# Fitting a helical minibinder to an ANR family regulator

The surface this binder covers is mostly helical, with a cluster of acidic side chains next to an exposed tryptophan and, beyond it, more aromatic residues and a pair of arginines. It belongs to an ANR family transcriptional regulator from Bacteroidota.

Target sequence: MTLTEFNATLKNDKPAAGLHPVAEALWYDAKGNWEQAHNIAQSREGTRDYDRLHAYLHRREGDEWNAGYWYRRAGAAVFAGSLEEEWSELIRTFLAK

Starting binder, 67 residues in three helices: QTLEELIAAYRRVQARIRELRRKLHAAGGQASPEDLQEFAALKEEREALYQEMYAVGGYGFLDIVPT

Modelled complex:
Amino acid sequence: MTLTEFNATLKNDKPAAGLHPVAEALWYDAKGNWEQAHNIAQSREGTRDYDRLHAYLHRREGDEWNAGYWYRRAGAAVFAGSLEEEWSELIRTFLAK
Amino acid sequence: QTLEELIAAYRRVQARIRELRRKLHAAGGQASPEDLQEFAALKEEREALYQEMYAVGGYGFLDIVPT
């Protein structure tokens, strides 16, 4: 699915079927359901992609200690751009999977 | 305050933030001004605790699991 198609699903009550779990979590985050997005991130701690999502979610909610911890676990530097830029980069990555 | 005391305070504040986040999400657009104000204040307190933990412990706390 394209990013344009994904963004169109944000008006719906459920995410599209067949999304990568990280893309599904980013859908929940964009809908304002941070807790569900965070539950997905926690489901596979120690997996690079899920730890990267976990870092973003804590950065988004302002938890610097948690965000830094999960960036390091994911092997990533703290993202230098805006929260919107980070979300967009992540969703492009996981829609291409 | 010791690093251990700061970590405990941080975890307690974070737990309250998560509880309030669930309450605010359940309320939708009907969240009380008092809850919104408490949520913002707790986030400021968490930030202050983070800065104090860094000032007291340097990089030593970064390897401790935050959750």

The acidic cluster includes the target's E35, E61 and D63, and the aromatic stretch runs from its W65 to Y69 and W70. Every structure and binding outcome here is a computational prediction, not a measurement. Each round makes one or more swaps in the parent sequence, meaning the best design so far, and is judged against it.

## Round 1: R46Y

With R46Y, in binder helix 2, predicted affinity falls sharply. The arginine forms salt bridges with target E61 and D63 and hydrogen-bonds to the E61 backbone, whereas the variant cannot be placed reliably. A neutral ring is probably a poor substitute for a positive charge between two carboxylates.

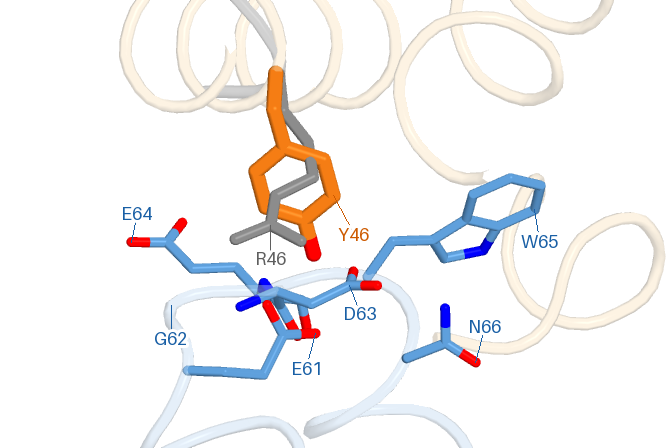
R46Y overlaid on the parent's pose, with the old side chain gray, the new one orange and target residues E61 through N66 blue. These views use one predicted model apiece and draw its polar contacts as dashes; only those that persist from model to model count as bonds in the text.

## Round 2: Q51V

Q51V, also in helix 2, leaves the ranking essentially unchanged and is not kept. The glutamine only grazes target E64, and the valine only grazes target W65. The binder shifts, so its E47 gains a hydrogen bond to W65 while its Y10 lets go of target D63. Such gains and losses may simply cancel.

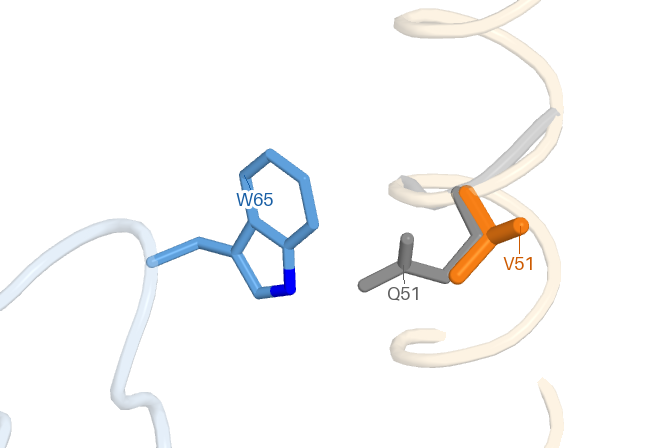
Q51V beside target W65, with the parent overlaid on the new pose.

## Round 3: H25N

The helix 1 swap H25N is predicted to bind worse. The histidine rests against target N33, while the asparagine finds no lasting partner. Other contacts rearrange, and binder K43 loses its hydrogen bond to the target's E61 backbone. The ring may help seat this end of the helix.

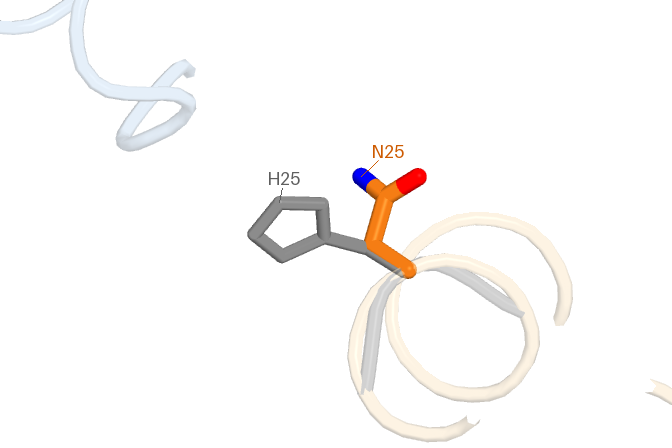
H25N, with the parent overlaid on the new pose and no target residue near enough to draw.

## Round 4: D63N

Making D63N in the binder's helix 3 lowers predicted affinity. The aspartate merely brushes target Y69, and the asparagine brushes Y69 and R72, so local contacts explain little. Farther off, binder R18 gains salt bridges, but binder R21 loses its bridge to target E35, and binder H25 and K43 also lose contacts.

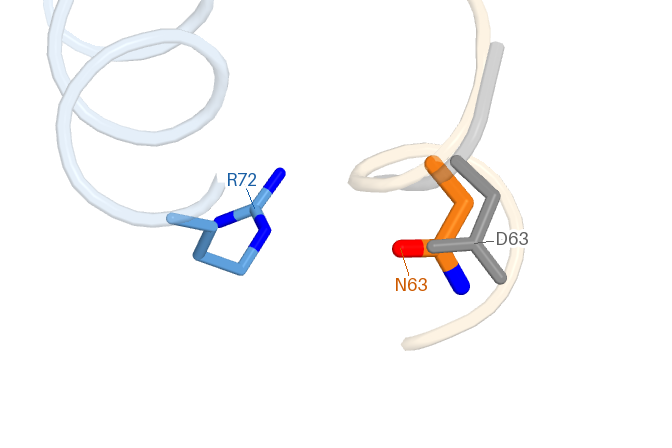
The binder's D63N swap near target R72.

## Round 5: R46N+F61L+P66W

R46N+F61L+P66W changes helix 2, helix 3 and the tail together, and ranks far lower. The parent has R46 at the acidic cluster, F61 against target W65, and P66 against target W65, N66 and Y69. No dependable pose emerges for the variant. Given round 1, losing the arginine could suffice, but the swaps cannot be separated.

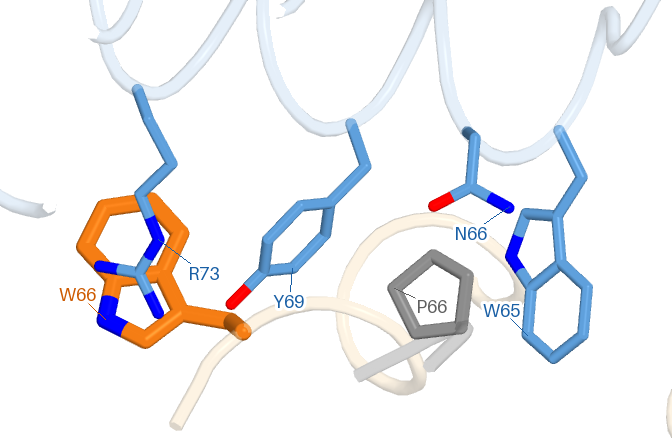
P66W overlaid on the parent's pose, among target W65, N66, Y69 and R73.

## Round 6: Y10A+Q14K+R18G

The modelled interface deteriorates severely with Y10A+Q14K+R18G, along one face of helix 1. In the parent, Y10 hydrogen-bonds to target D63, Q14 to target E61 and D63, and R18 to target H38. None of the replacements holds a contact, and the binder docks differently. The glycine may also weaken the helix, though no single swap can be blamed.

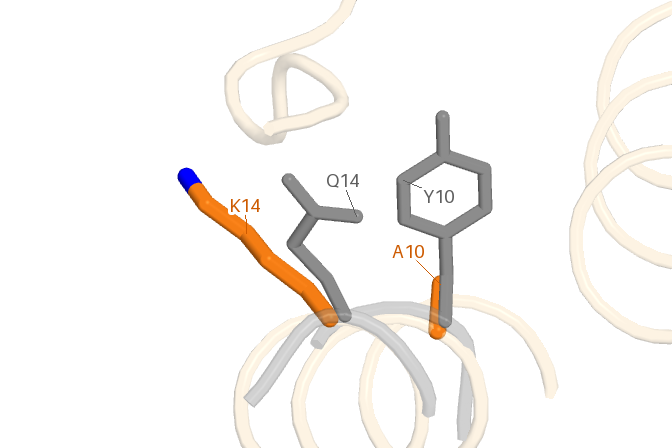
Y10A and Q14K, with the parent overlaid on the new pose and no target residue within drawing range.

## Round 7: F61T

F61T, in helix 3, ranks about level with the parent sequence, which stays. Threonine gives up the ring's packing against target W65 but preserves the backbone hydrogen bond to it. In this setting the aromatic side chain appears dispensable.

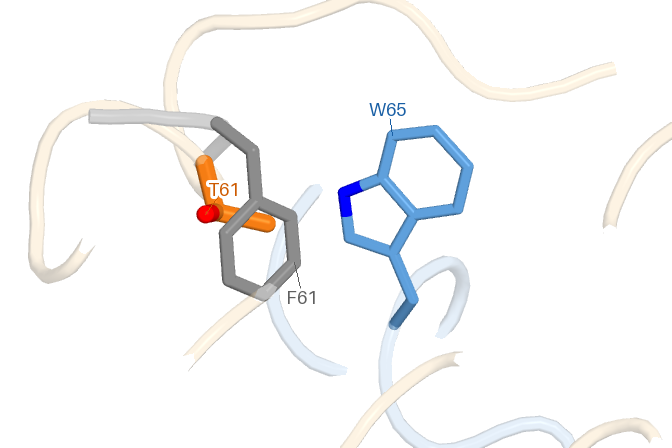
F61T next to target W65.

## Round 8: R22K+H25N+L62S

R22K+H25N+L62S is far inferior by the score. In the parent's helix 1, R22 lies against target E35 and H25 against target N33, while in helix 3 the L62 backbone hydrogen-bonds to target R72. The variant has no well-defined placement. H25N alone costs less, which suggests that one or both of the other swaps add to the damage.

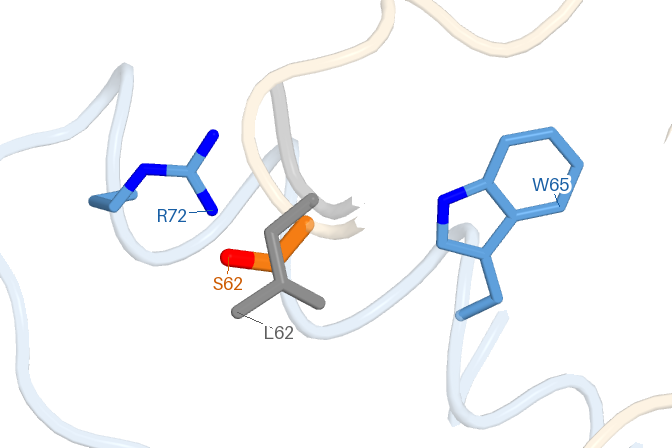
L62S with target W65 and R72.

## Round 9: Y10I

On its own, Y10I in helix 1 makes predicted affinity fall steeply. The tyrosine hydrogen-bonds to target D63 and lies against both D63 and W65, whereas with isoleucine the docking becomes uncertain. A shorter, branched side chain with no hydroxyl presumably cannot span the acidic and aromatic patches.

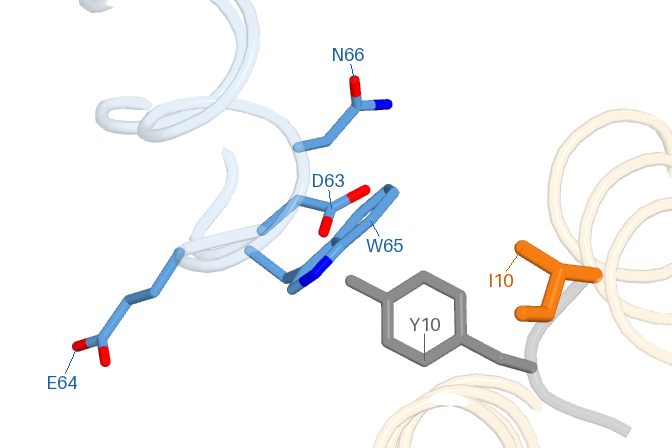
Y10I facing target D63, E64, W65 and N66.

## Round 10: R21E+R46W+I64V

With one swap in each helix, R21E+R46W+I64V is predicted to bind much worse. Binder R21 normally leans on target W34 and pairs with E35 and E61, binder R46 pairs with target E61 and D63, and binder I64 touches target W65. No convincing complex is found. Removing two positive charges and adding a negative one at an acidic surface is the likely cause, though the effects are not isolated.

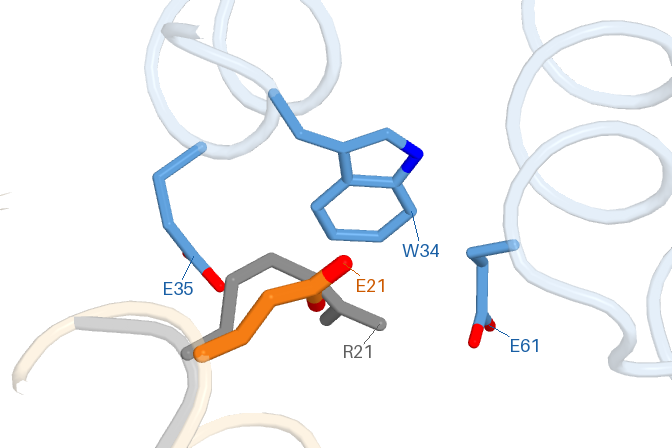
R21E overlaid on the parent's pose, with target W34, E35 and E61.

## Round 11: I64R

With I64R, in helix 3, the modelled interface improves, and this variant becomes the parent sequence. The isoleucine sits against target W65, while the arginine only skims W65 and Y69, so local packing does not explain the gain. Binder R22 picks up a salt bridge to target E35, and extra positive charge may suit this acidic site.

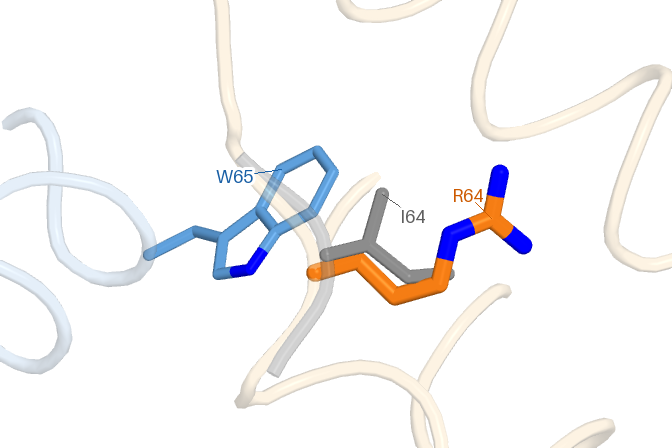
I64R alongside target W65.

## Round 12: R46K

R46K, in helix 2, ranks far lower than the new parent sequence. Lysine keeps the charge, yet the arginine's hold on target E61 and D63 gives way to an unreliable pose. Charge alone seems insufficient: the longer reach and flat guanidinium of arginine probably let it engage both carboxylates and the backbone at once.

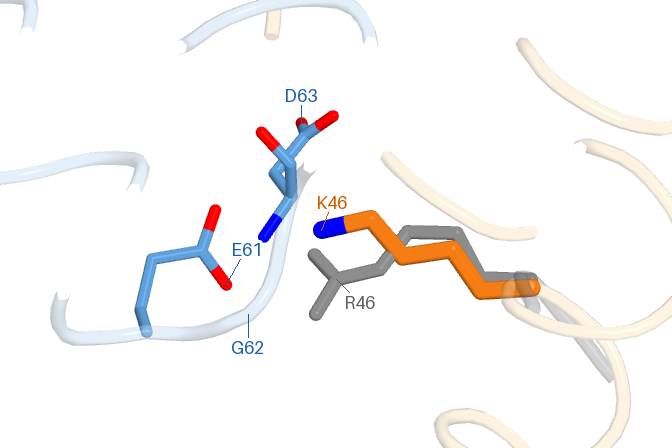
R46K overlaid on the parent's pose, beside target E61, G62 and D63.

## Round 13: P66R

Predicted affinity rises with P66R in the binder's tail, and the swap is carried forward with I64R. The proline lies against target W65, N66 and Y69. The arginine instead runs along target Y69 and W70 and forms a salt bridge with E45, while binder Y50 gains a hydrogen bond to target N66. These gains apparently outweigh the nearby positive charge of target R73.

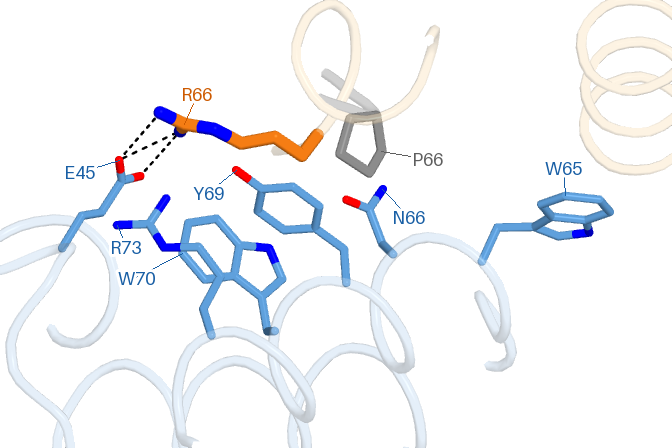
P66R among target E45, W65, N66, Y69, W70 and R73.

## Round 14: Q30N

Q30N makes no appreciable difference to predicted affinity and is not adopted. The position lies in the loop between the binder's first two helices, where neither amide keeps in contact with the target.

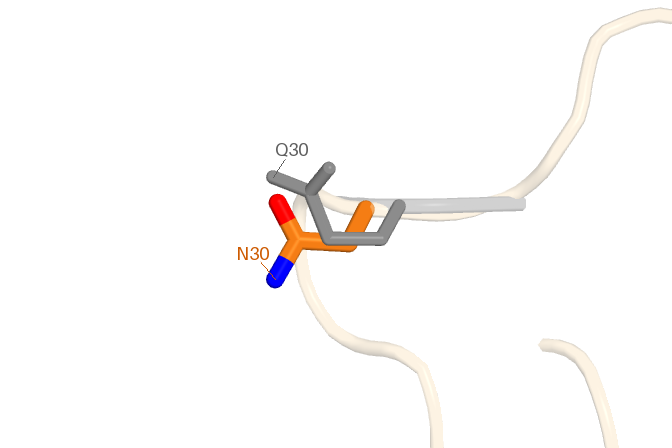
Q30N, with no target residue close enough to show.

## Round 15: Y54F

The helix 2 swap Y54F is about equal by the score, so the parent sequence keeps its tyrosine. Either ring rests against target W65, which suggests that the hydroxyl contributes little.

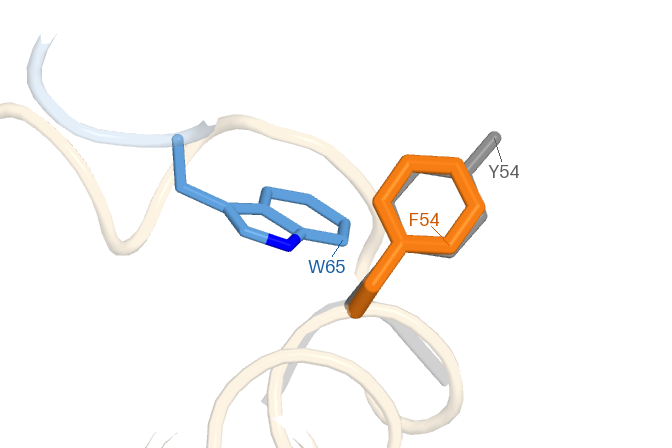
Y54F against target W65.

## Round 16: Y10F+K43I+Y54R

Under Y10F+K43I+Y54R, spanning helices 1 and 2, the modelled interface deteriorates badly. In the current parent, Y10 hydrogen-bonds to target N66, K43 bonds to the target's E61 backbone, and Y54 touches target W65. The variant cannot be docked with any certainty. It loses two hydrogen-bonding groups and a ring, and any of those losses could contribute.

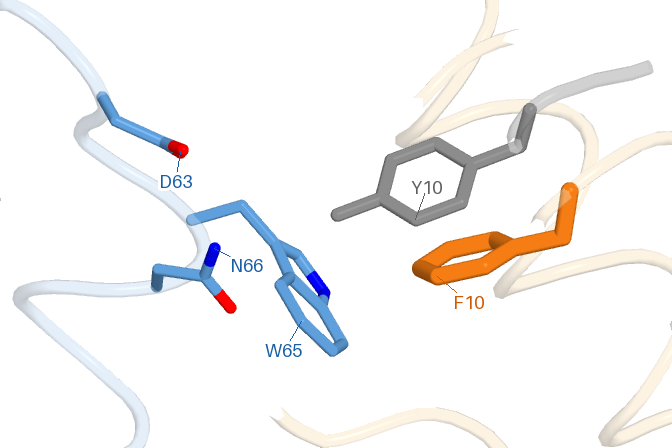
Y10F near target D63, W65 and N66.

## Round 17: R66E

Reversing a charge in the tail with R66E gives a design predicted to bind worse. Glutamate still lies along target Y69 and W70, but it puts a negative charge beside target E45, where arginine makes a salt bridge. Since the packing survives, the charge pairing is probably part of what arginine offers.

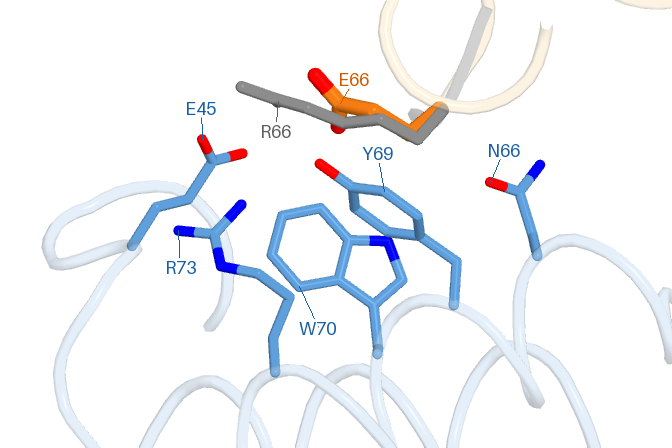
R66E with target E45, N66, Y69, W70 and R73.

## Round 18: Q1M+R18E+L62M

Q1M+R18E+L62M ranks higher, and all three swaps enter the parent sequence. Binder position 1 makes no lasting contact either way, and R18E in helix 1 gives up what is by now a salt bridge to target E35. In helix 3, leucine touches target W65, whereas the longer, flexible methionine also reaches N66 and Y69.

Binder Y59 gains hydrogen bonds to target R72 and to the backbone of W65 and Y69, while binder Y10 and Q14 lose theirs to target N66 and D63, respectively. A closer fit of helix 3 may explain the gain, but no one swap can take the credit.

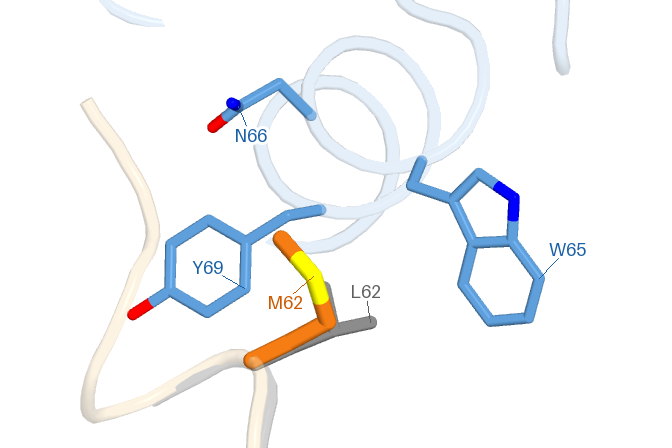
L62M beside target W65, N66 and Y69.

## Round 19: E47K+Y54F+R66G

E47K+Y54F+R66G is inferior by the score and is set aside. In helix 2, lysine loses the glutamate's hydrogen bond to target W65, while phenylalanine preserves the ring contact. Glycine in the tail loses the salt bridge to target E45 and most of the packing against Y69 and W70. Because Y54F alone is neutral in round 15, the other two swaps are the likelier causes.

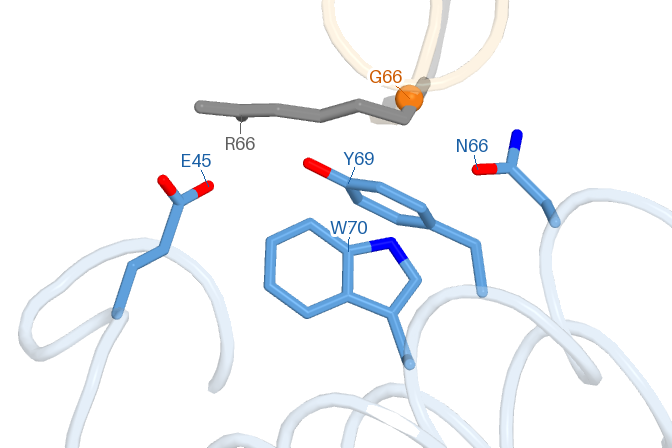
R66G near target E45, N66, Y69 and W70.

## The design with Q1M+R18E+L62M+I64R+P66R

The best design comes from round 18, and it is predicted to bind far better than the starting binder, with a confidently modelled interface.

Final sequence: MTLEELIAAYRRVQARIEELRRKLHAAGGQASPEDLQEFAALKEEREALYQEMYAVGGYGFMDRVRT

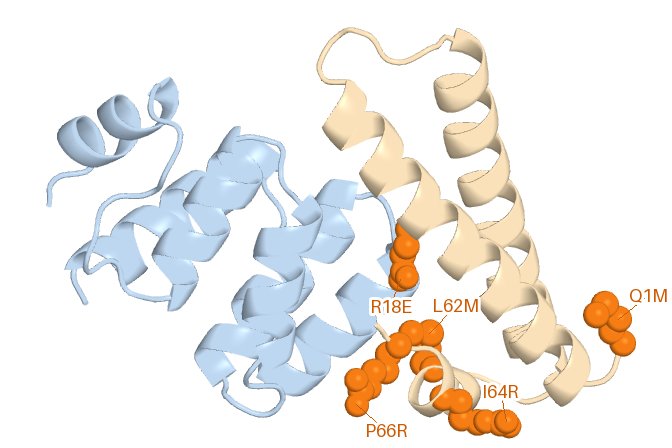
The whole final complex, with the target pale blue, the binder pale orange and the side chains that differ from the start as orange spheres.

## What this target wants from a binder

At the acidic cluster, the predictions favor positive side chains, above all arginine at binder position 46, pairing with target E61 and D63. Binder R21 and R22 add salt bridges to target E61 and E35, respectively, and binder K43 bonds to the E61 backbone, although none of those three is tested alone. At the edge, histidine is preferred to asparagine at binder position 25, against target G32 and N33.

Around target W65, the favored design supplies aromatic and hydrophobic packing from binder Y50, Y54, Y59, F61 and M62, plus a hydrogen bond from binder E47. There is some latitude, since Y54F and F61T are each neutral where tested, and arginine outranks isoleucine at binder position 64. In the tail, the predictions favor arginine at 66, long enough to cross target Y69 and W70 and reach E45. Next to it, the backbone of binder T67 hydrogen-bonds to target H38, Q42, H54 and N66.

The predictions argue against replacing binder R46, even with lysine, and against an acidic residue at binder position 66. They also favor keeping binder Y10: it is not among the final design's main contacts, yet every variant lacking it ranks far lower, including the single swap to isoleucine.